# Tuning a minibinder against shikimate kinase

The target is shikimate kinase: MTTGKDSAGAPDFTPHRPIVVIGPMAVGKSVIGAELARVLGIDFFDSDQKIVAKHGPVPGIFAAKGEHHFRQLEARAIADVLDAAKPKAVVLSLGGGAVLDSGTQQLLARTTVVFLSAEVDTVKERITRNTGRPLLAADPVATWQRLAAARGPVYARLADITLDVSKSNVPQLVERLIRLLADESRKENSAS

The starting binder, our first reference: SSEKEKKKLREAFAYLLAFAKFQKDEGKNVKDADLLEKMLKIYIDALDNGEDIDEKIIKKGAKYWKKINEETQIAIYMLILYFYLQ

Predicted complex (target, then binder):
Amino acid sequence: MTTGKDSAGAPDFTPHRPIVVIGPMAVGKSVIGAELARVLGIDFFDSDQKIVAKHGPVPGIFAAKGEHHFRQLEARAIADVLDAAKPKAVVLSLGGGAVLDSGTQQLLARTTVVFLSAEVDTVKERITRNTGRPLLAADPVATWQRLAAARGPVYARLADITLDVSKSNVPQLVERLIRLLADESRKENSAS
Amino acid sequence: SSEKEKKKLREAFAYLLAFAKFQKDEGKNVKDADLLEKMLKIYIDALDNGEDIDEKIIKKGAKYWKKINEETQIAIYMLILYFYLQ
Repeated sequence: MTTGKDSAGAPDFTPHRPIVVIGPMAVGKSVIGAELARVLGIDFFDSDQKIVAKHGPVPGIFAAKGEHHFRQLEARAIADVLDAAKPKAVVLSLGGGAVLDSGTQQLLARTTVVFLSAEVDTVKERITRNTGRPLLAADPVATWQRLAAARGPVYARLADITLDVSKSNVPQLVERLIRLLADESRKENSAS
Repeated sequence: SSEKEKKKLREAFAYLLAFAKFQKDEGKNVKDADLLEKMLKIYIDALDNGEDIDEKIIKKGAKYWKKINEETQIAIYMLILYFYLQ
């Protein structure tokens, strides 16, 4: 059979677990996650968007209540999405710092975790263009690199799949990701 | 436009000033909050005078930025990234 799952651009894959997308800011977690969900025919959620819908803009939360409070809201939003989705599989993208929460890490053990990595050059233009000229004396590229390096070991440890988003477009990345997910799902089914 | 960009900058500065007030109210990183407020005043004064936030103005703020604790710098930048990217 040449029209089978292995010859199609989108392998025949039906997710049985939530697919959670992690990685640094600006690597395209939501764009890639939303396209993945569209191709798979399942729902997509973004944890930051869930927080915004209920509590208002993230900068406002940081400013009024501080980062610790934001991390508490973030962990709760992630848990709520995962609970409400059951038994359906969904794609959920996380804010870059969400994985630092130990409760969130425990929840991810029952999901398929995709780490999107990128070289700084891949994200540099998006970081500098969107923040315009640096508003402060801050170096946004250096800060991004520092955060990505500091959090990298956590992303790598939690990940079932790591995908380098450098030098590829969204359709290419989603096609490759579906193949990796199908392989990962086969392993998970065999183990249980 | 330049005016739309300046309006967005003022909104970002308002969030950062509120963050500084929160830090001071909590008794956390008060020195850093004071430094941030001084840096933002330079930028706000420039905008109030009809100036752009150019390289020269950024350099004036750099002396305060460099004194802010590294963890606080990261929190400030995360707030800026959230504001502009989401």

All structures and binding changes here are computed predictions for each variant, not measurements.

## 1. Tyr82 to Met

Is Tyr82 to Met predicted to weaken or strengthen binding?

Prediction: It weakens binding sharply. On the binder's fourth helix, Tyr82 rests against the target's Val58, Pro59, Phe62 and Phe70. With methionine, the binder has no reliable placement, suggesting that this particular sequence depends on the ring's broad hydrophobic contact. The reference stays.

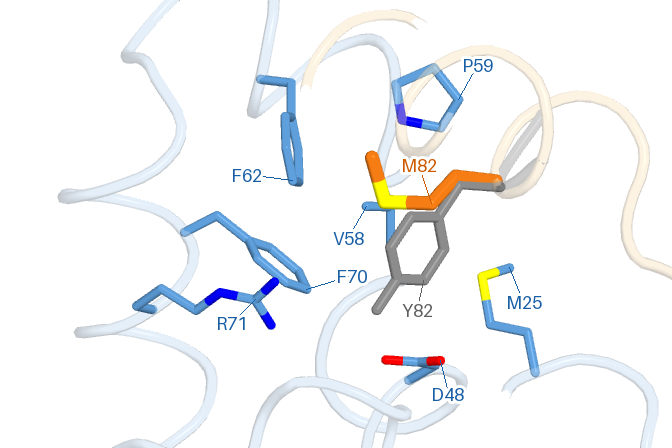
Tyr82 to Met, overlaid on the earlier pose, with the old side chain gray, the new one orange and target residues, including Val58, Pro59, Phe62 and Phe70, blue. Here and below, any dashes link polar atoms that lie close in one sampled model; the text counts only contacts that most of the models share.

## 2. Leu79 to Ile

Would Leu79 to Ile be expected to bind any differently from the reference?

Prediction: Yes, more weakly. The binder's Leu79, also on helix 4, meets the target's Pro59 and Phe62. Isoleucine is similarly greasy but branches nearer the backbone, which may fit less well in these surroundings. The mutant's pose is too uncertain to tell, and the swap is dropped.

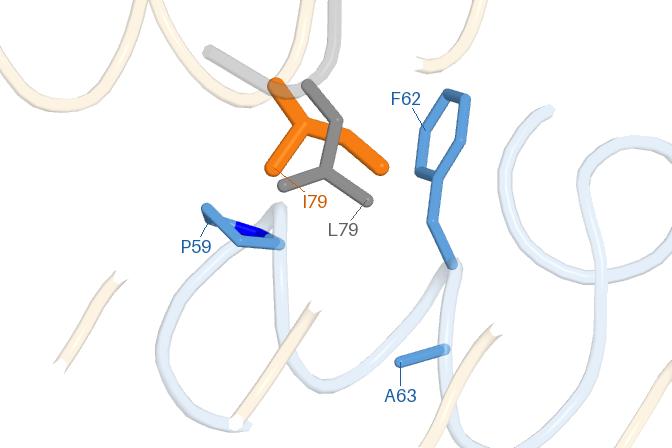
Leu79 to Ile beside the target's Pro59, Phe62 and Ala63.

## 3. Leu79 to Val

A quick check on Leu79 to Val: gain, loss or wash?

Prediction: A wash. The binder docks differently, however, and the shorter valine lies against the target's Ala138 instead of Pro59 and Phe62. Similar outcomes can therefore conceal different interfaces. The reference is unchanged.

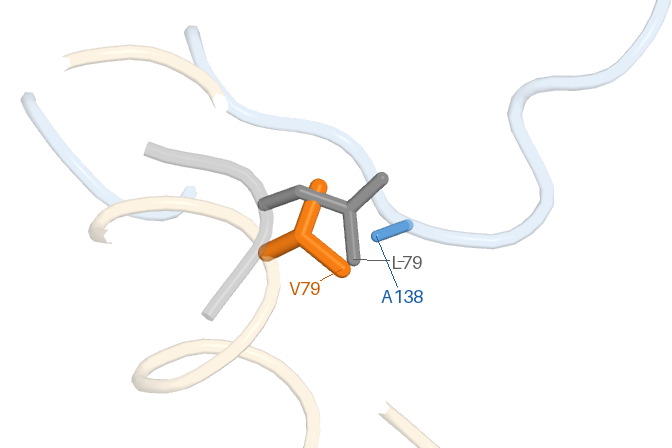
Leu79 to Val near the target's Ala138, with the old binder overlaid on the new pose.

## 4. Ile74 to Ala and Ile80 to Ala

Is modelled binding preserved with Ile74 to Ala and Ile80 to Ala?

Prediction: No, it is reduced. On binder helix 4, Ile74 only grazes the target's Arg146 and Leu147, while Ile80 nestles against its Leu135 and Leu136. Trimming both leaves no dependable pose. Lost packing at position 80 is a plausible cause, but the pair cannot separate the two effects. Neither swap is kept.

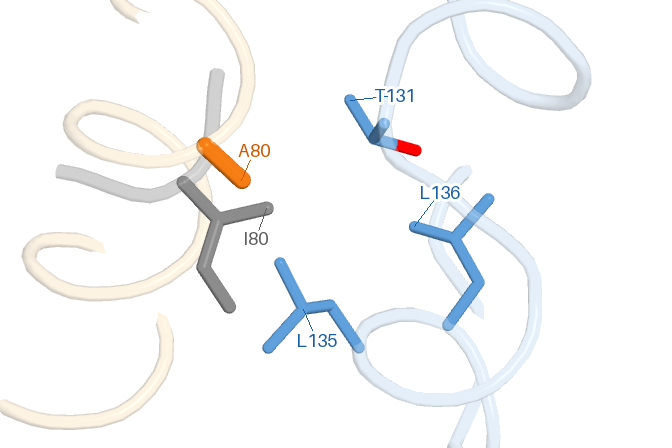
Ile80 to Ala with the target's Thr131, Leu135 and Leu136.

## 5. Ala75 to Lys and Leu79 to Ile

Does Ala75 to Lys together with Leu79 to Ile improve predicted binding?

Prediction: Yes. On binder helix 4, Ala75 has no consistent partner, whereas lysine just reaches the target's oppositely charged Glu67. Isoleucine retains leucine's contacts with the target's Pro59 and Phe62 and adds Ala63. Since Leu79 to Ile alone does worse, the lysine probably helps, directly or in combination with it. This mutant becomes the reference.

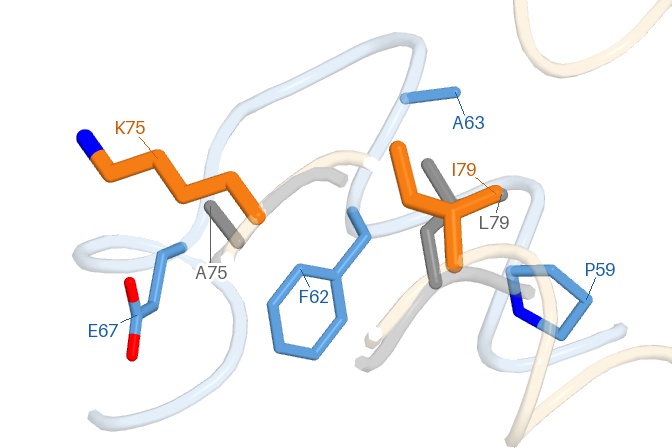
Ala75 to Lys and Leu79 to Ile with the target's Pro59, Phe62, Ala63 and Glu67.

## 6. Phe83 to His

Does computed binding rise after Phe83 to His?

Prediction: Yes, it rises greatly. Either ring, projecting from binder helix 4, sits against the target's Pro59, and elsewhere the binder's Ile58 loses touch with the target's Ala137. These contacts do not explain the gain, though a smaller, more polar ring may suit the spot. His83 joins the reference.

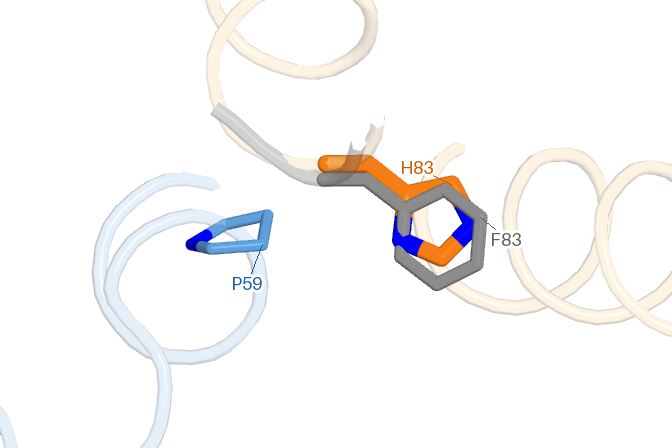
Phe83 to His next to the target's Pro59.

## 7. Tyr82 to Met

In the current reference, is Tyr82 to Met predicted to weaken or strengthen binding?

Prediction: It strengthens binding. Tyrosine here contacts the target's Met25, Val58, Pro59, Phe62 and Phe70, while methionine keeps only Pro59 and Phe62. The swap that hurts the starting binder thus helps this one, despite narrower contact. Perhaps a flexible chain fits better once the binder carries Lys75, Ile79 and His83 along the same helix. Met82 is carried forward.

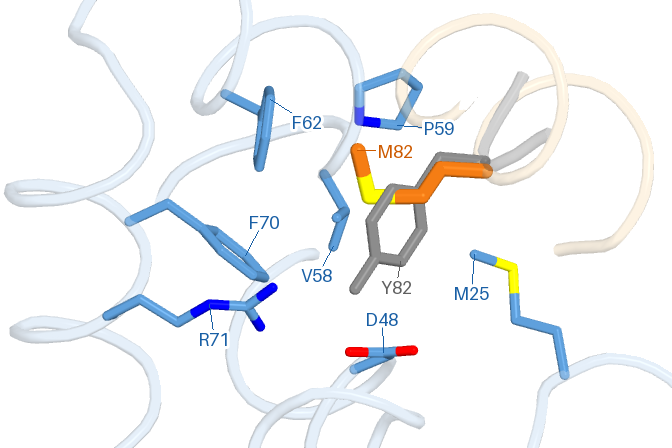
Tyr82 to Met among the target's Met25, Val58, Pro59, Phe62 and Phe70.

## 8. Ile58 to Glu

Would Ile58 to Glu make any difference to modelled binding?

Prediction: No, essentially none. Ile58, on binder helix 3, leans on the target's Arg133 and Ala137, whereas glutamate finds no lasting partner. Neighbours may compensate: the binder's Asp54 forms a salt bridge with that arginine, and its Ile57 takes over the alanine. Some contacts with the target's Leu135 and Leu136 disappear. The reference keeps Ile58.

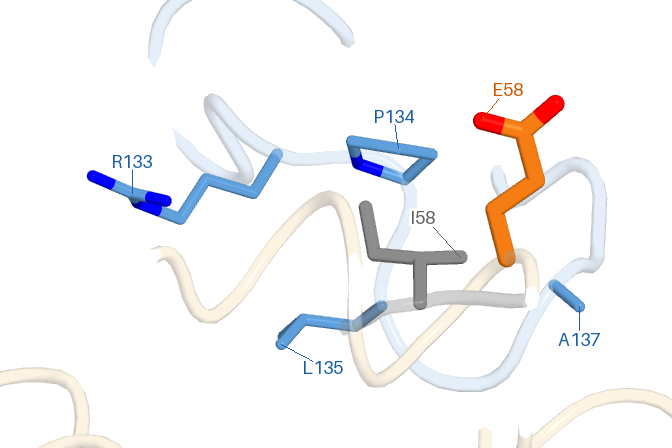
Ile58 to Glu with the target's Arg133, Pro134, Leu135 and Ala137.

## 9. Glu70 to Gly and Gln86 to Phe

Glu70 to Gly plus Gln86 to Phe: gain, loss or wash?

Prediction: A large loss. Glu70 on binder helix 4 forms a salt bridge with the target's Arg146, and Gln86 at the binder's tail hydrogen-bonds to the target's Asp48. The mutant sits differently, with glycine making no stable contact and phenylalanine lying against that arginine. Losing both polar links may contribute, as may glycine's tendency to loosen helices. Both swaps are discarded.

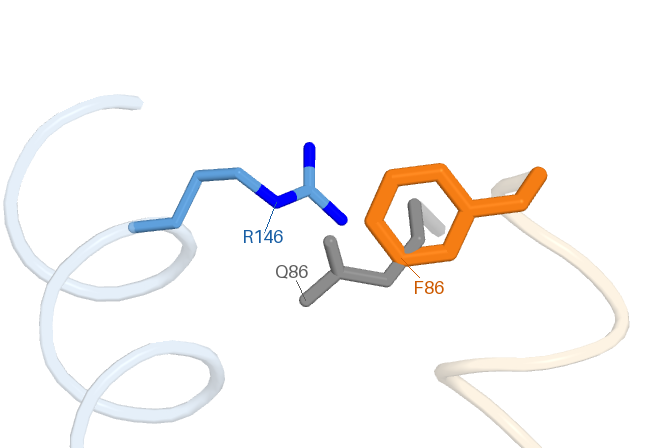
Gln86 to Phe near the target's Arg146, with the old binder overlaid on the new pose.

## 10. Leu9 to Lys

Is predicted binding preserved in the Leu9 to Lys mutant?

Prediction: No, it is much reduced. Leu9, on binder helix 1, makes a hydrophobic contact with the target's Leu135. With lysine the binder shifts, and the new residue meets the target's Ala63 and Ala64, hydrogen-bonding to the latter's backbone. A charge seems poorly suited to the original greasy site, so Leu9 stays.

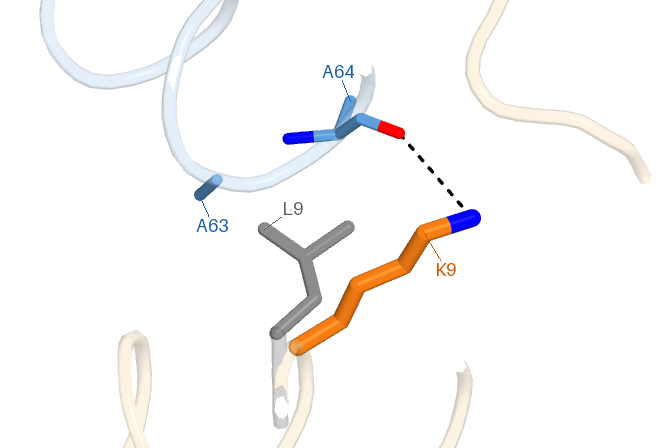
Leu9 to Lys by the target's Ala63 and Ala64, with the old binder overlaid on the new pose.

## 11. Tyr84 to Phe

Does Tyr84 to Phe improve computed binding?

Prediction: No, it is roughly neutral. Near the end of binder helix 4, both rings lie against the target's Asn130 and Thr131, and phenylalanine also reaches Leu135. The binder's Gln86 loses its packing against the target's Asp48. The tyrosine hydroxyl appears dispensable, but the reference stands.

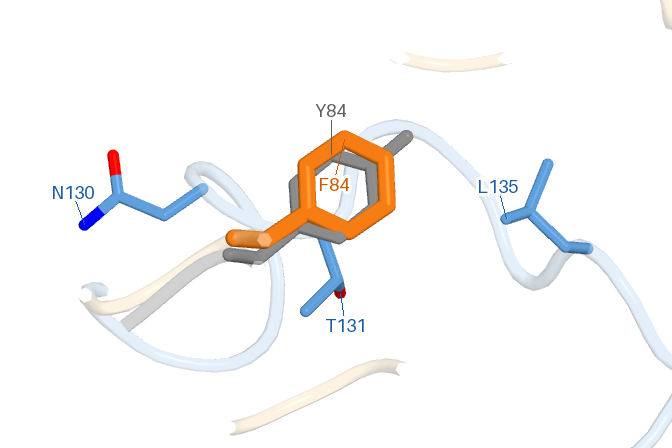
Tyr84 to Phe with the target's Asn130, Thr131 and Leu135.

## 12. Phe19 to His and Tyr77 to Ile

Does modelled binding rise after Phe19 to His and Tyr77 to Ile?

Prediction: Yes, it rises. On binder helix 1, histidine preserves phenylalanine's contact with the target's Ala63 and adds a hydrogen bond to its backbone. On helix 4, isoleucine still meets the target's Ala138, Pro140 and Thr143, but gives up tyrosine's contact with Leu136 and its hydrogen bonds to the Ala138 and Asp139 backbone.

Among other shifts, the binder's Lys75 now forms a salt bridge with the target's Glu67, while the binder's Phe13, Met39 and Tyr43 lose interactions with the target's Leu135 or Leu136. The gain belongs to the pair, and both swaps enter the reference.

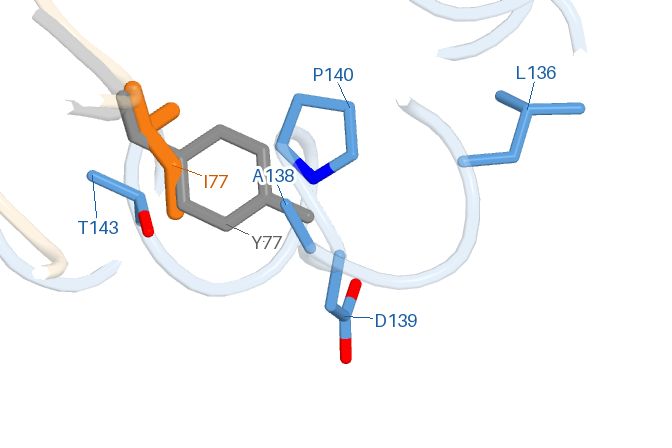
Tyr77 to Ile with the target's Leu136, Ala138, Asp139, Pro140 and Thr143.

## 13. Tyr15 to Asn and Ile79 to Leu

Are Tyr15 to Asn and Ile79 to Leu together expected to weaken or strengthen binding?

Prediction: They weaken it substantially. Tyr15, on binder helix 1, covers the target's Pro59 and Gly60, which the small, polar asparagine merely brushes. Leucine keeps isoleucine's contacts with the target's Phe62 and Ala63. The missing ring is the likelier cause, although contacts also shift elsewhere and neither swap is isolated here. The reference stays.

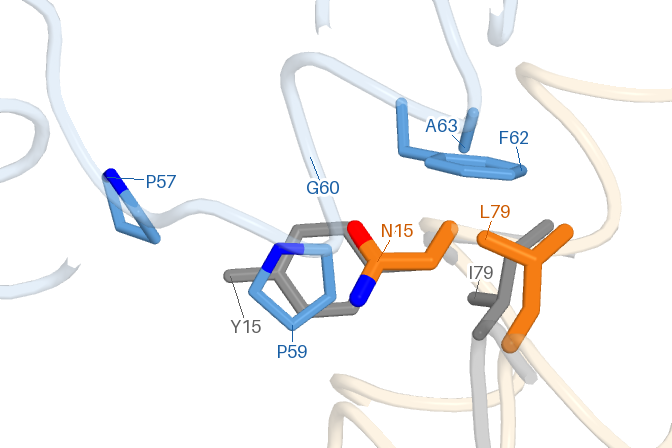
Tyr15 to Asn and Ile79 to Leu with the target's Pro59, Gly60, Phe62 and Ala63.

## 14. Ile77 to Thr and Tyr84 to Phe

Would Ile77 to Thr with Tyr84 to Phe alter predicted binding?

Prediction: No, hardly at all. On binder helix 4, threonine holds the target's Pro140 and Thr143 but lets go of Ala138, while phenylalanine retains the target's Asn130 and Thr131. Threonine branches like isoleucine, which may preserve enough of the fit. Neither swap is adopted.

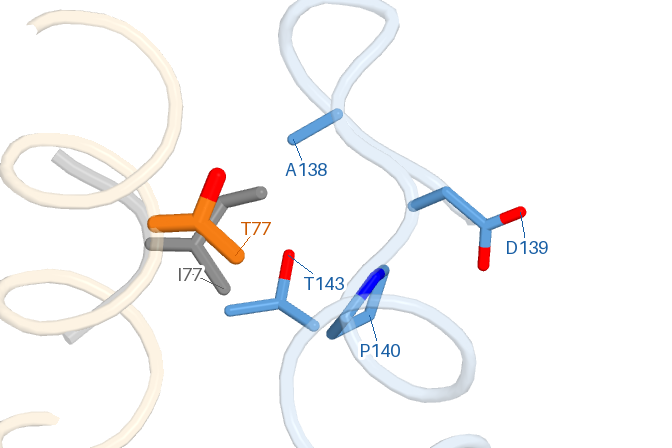
Ile77 to Thr beside the target's Ala138, Asp139, Pro140 and Thr143.

## 15. Glu70 to Gln

A quick check on Glu70 to Gln: gain, loss or wash?

Prediction: A wash. The binder's glutamate both touches the target's Arg146 and pairs with its charge, whereas neutral glutamine only skims it. The salt bridge therefore seems inessential in this design. Glu70 remains in the reference.

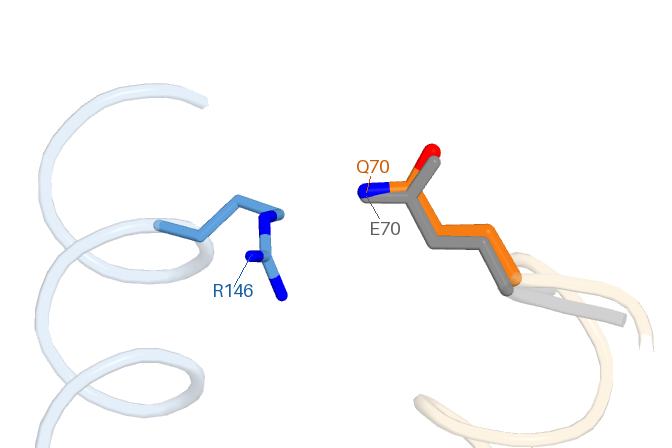
Glu70 to Gln with the target's Arg146.

## 16. Tyr84 to Phe

Is computed binding preserved when the current reference takes Tyr84 to Phe alone?

Prediction: Yes, essentially preserved. The ring keeps the target's Asn130 and Thr131 and adds Gly132, while the binder's Leu85 picks up the target's Ile127. The extra contacts bring no clear benefit, and the hydroxyl again seems to matter little. Tyr84 stays.

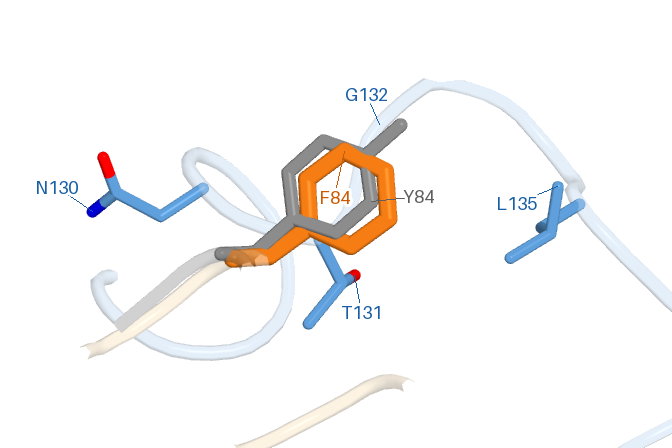
Tyr84 to Phe with the target's Asn130, Thr131, Gly132 and Leu135.

## 17. His19 to Val

Does His19 to Val improve modelled binding?

Prediction: No, it makes binding worse. Valine still touches the target's Ala63, but its side chain cannot hydrogen-bond to the backbone there. The salt bridge from the binder's Lys75 to the target's Glu67 also goes, along with some packing elsewhere. Histidine's hydrogen bond may help seat this side of the binder, and the reference keeps it.

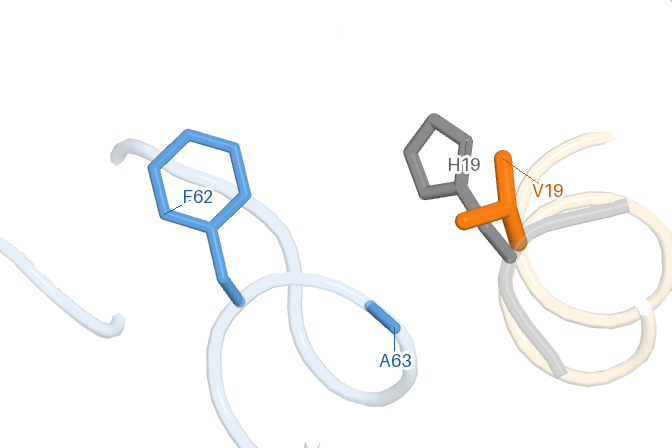
His19 to Val near the target's Phe62 and Ala63.

## What this target wants from a binder

The best design overall comes from mutant 12: SSEKEKKKLREAFAYLLAHAKFQKDEGKNVKDADLLEKMLKIYIDALDNGEDIDEKIIKKGAKYWKKINEETQIKIIMIILMHYLQ

It carries Phe19 to His, Ala75 to Lys, Tyr77 to Ile, Leu79 to Ile, Tyr82 to Met and Phe83 to His. Its interface is modelled with confidence, and it is predicted to bind far better than the start.

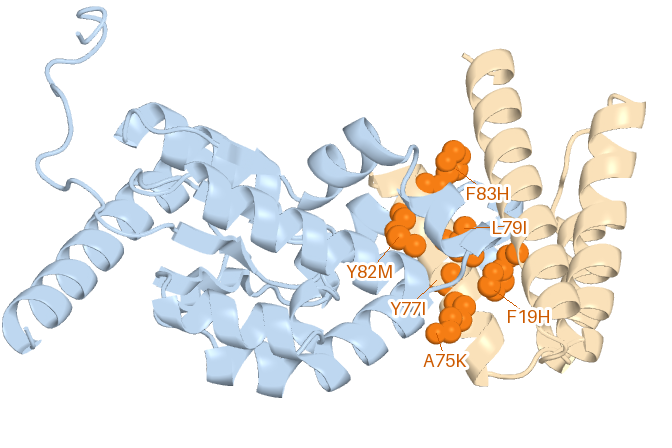
The final complex, with the target pale blue, the binder pale orange and side chains that differ from the start as orange spheres.

The predictions favor a largely hydrophobic helix 4, supported by helix 1. Against the target's stretch from Val58 to Ala63, they favor the binder's Ile79 and Met82, histidines at 19 and 83, and probably a ring at 15, with Lys75 pairing with the target's nearby Glu67. The choices at 79 and 82 depend on their neighbours, since each does worse alone in the starting binder.

Along the target's stretch from Asn130 to Thr143, they favor hydrophobic side chains at binder position 9 and probably 80. Position 77 accepts isoleucine or threonine, and 84 accepts tyrosine or phenylalanine. Binder position 58 tolerates a charge, and 70 can do without one.

The predictions argue against lysine at binder position 9 and against three combinations: alanines at 74 and 80, glycine at 70 with phenylalanine at 86, and asparagine at 15 with leucine at 79.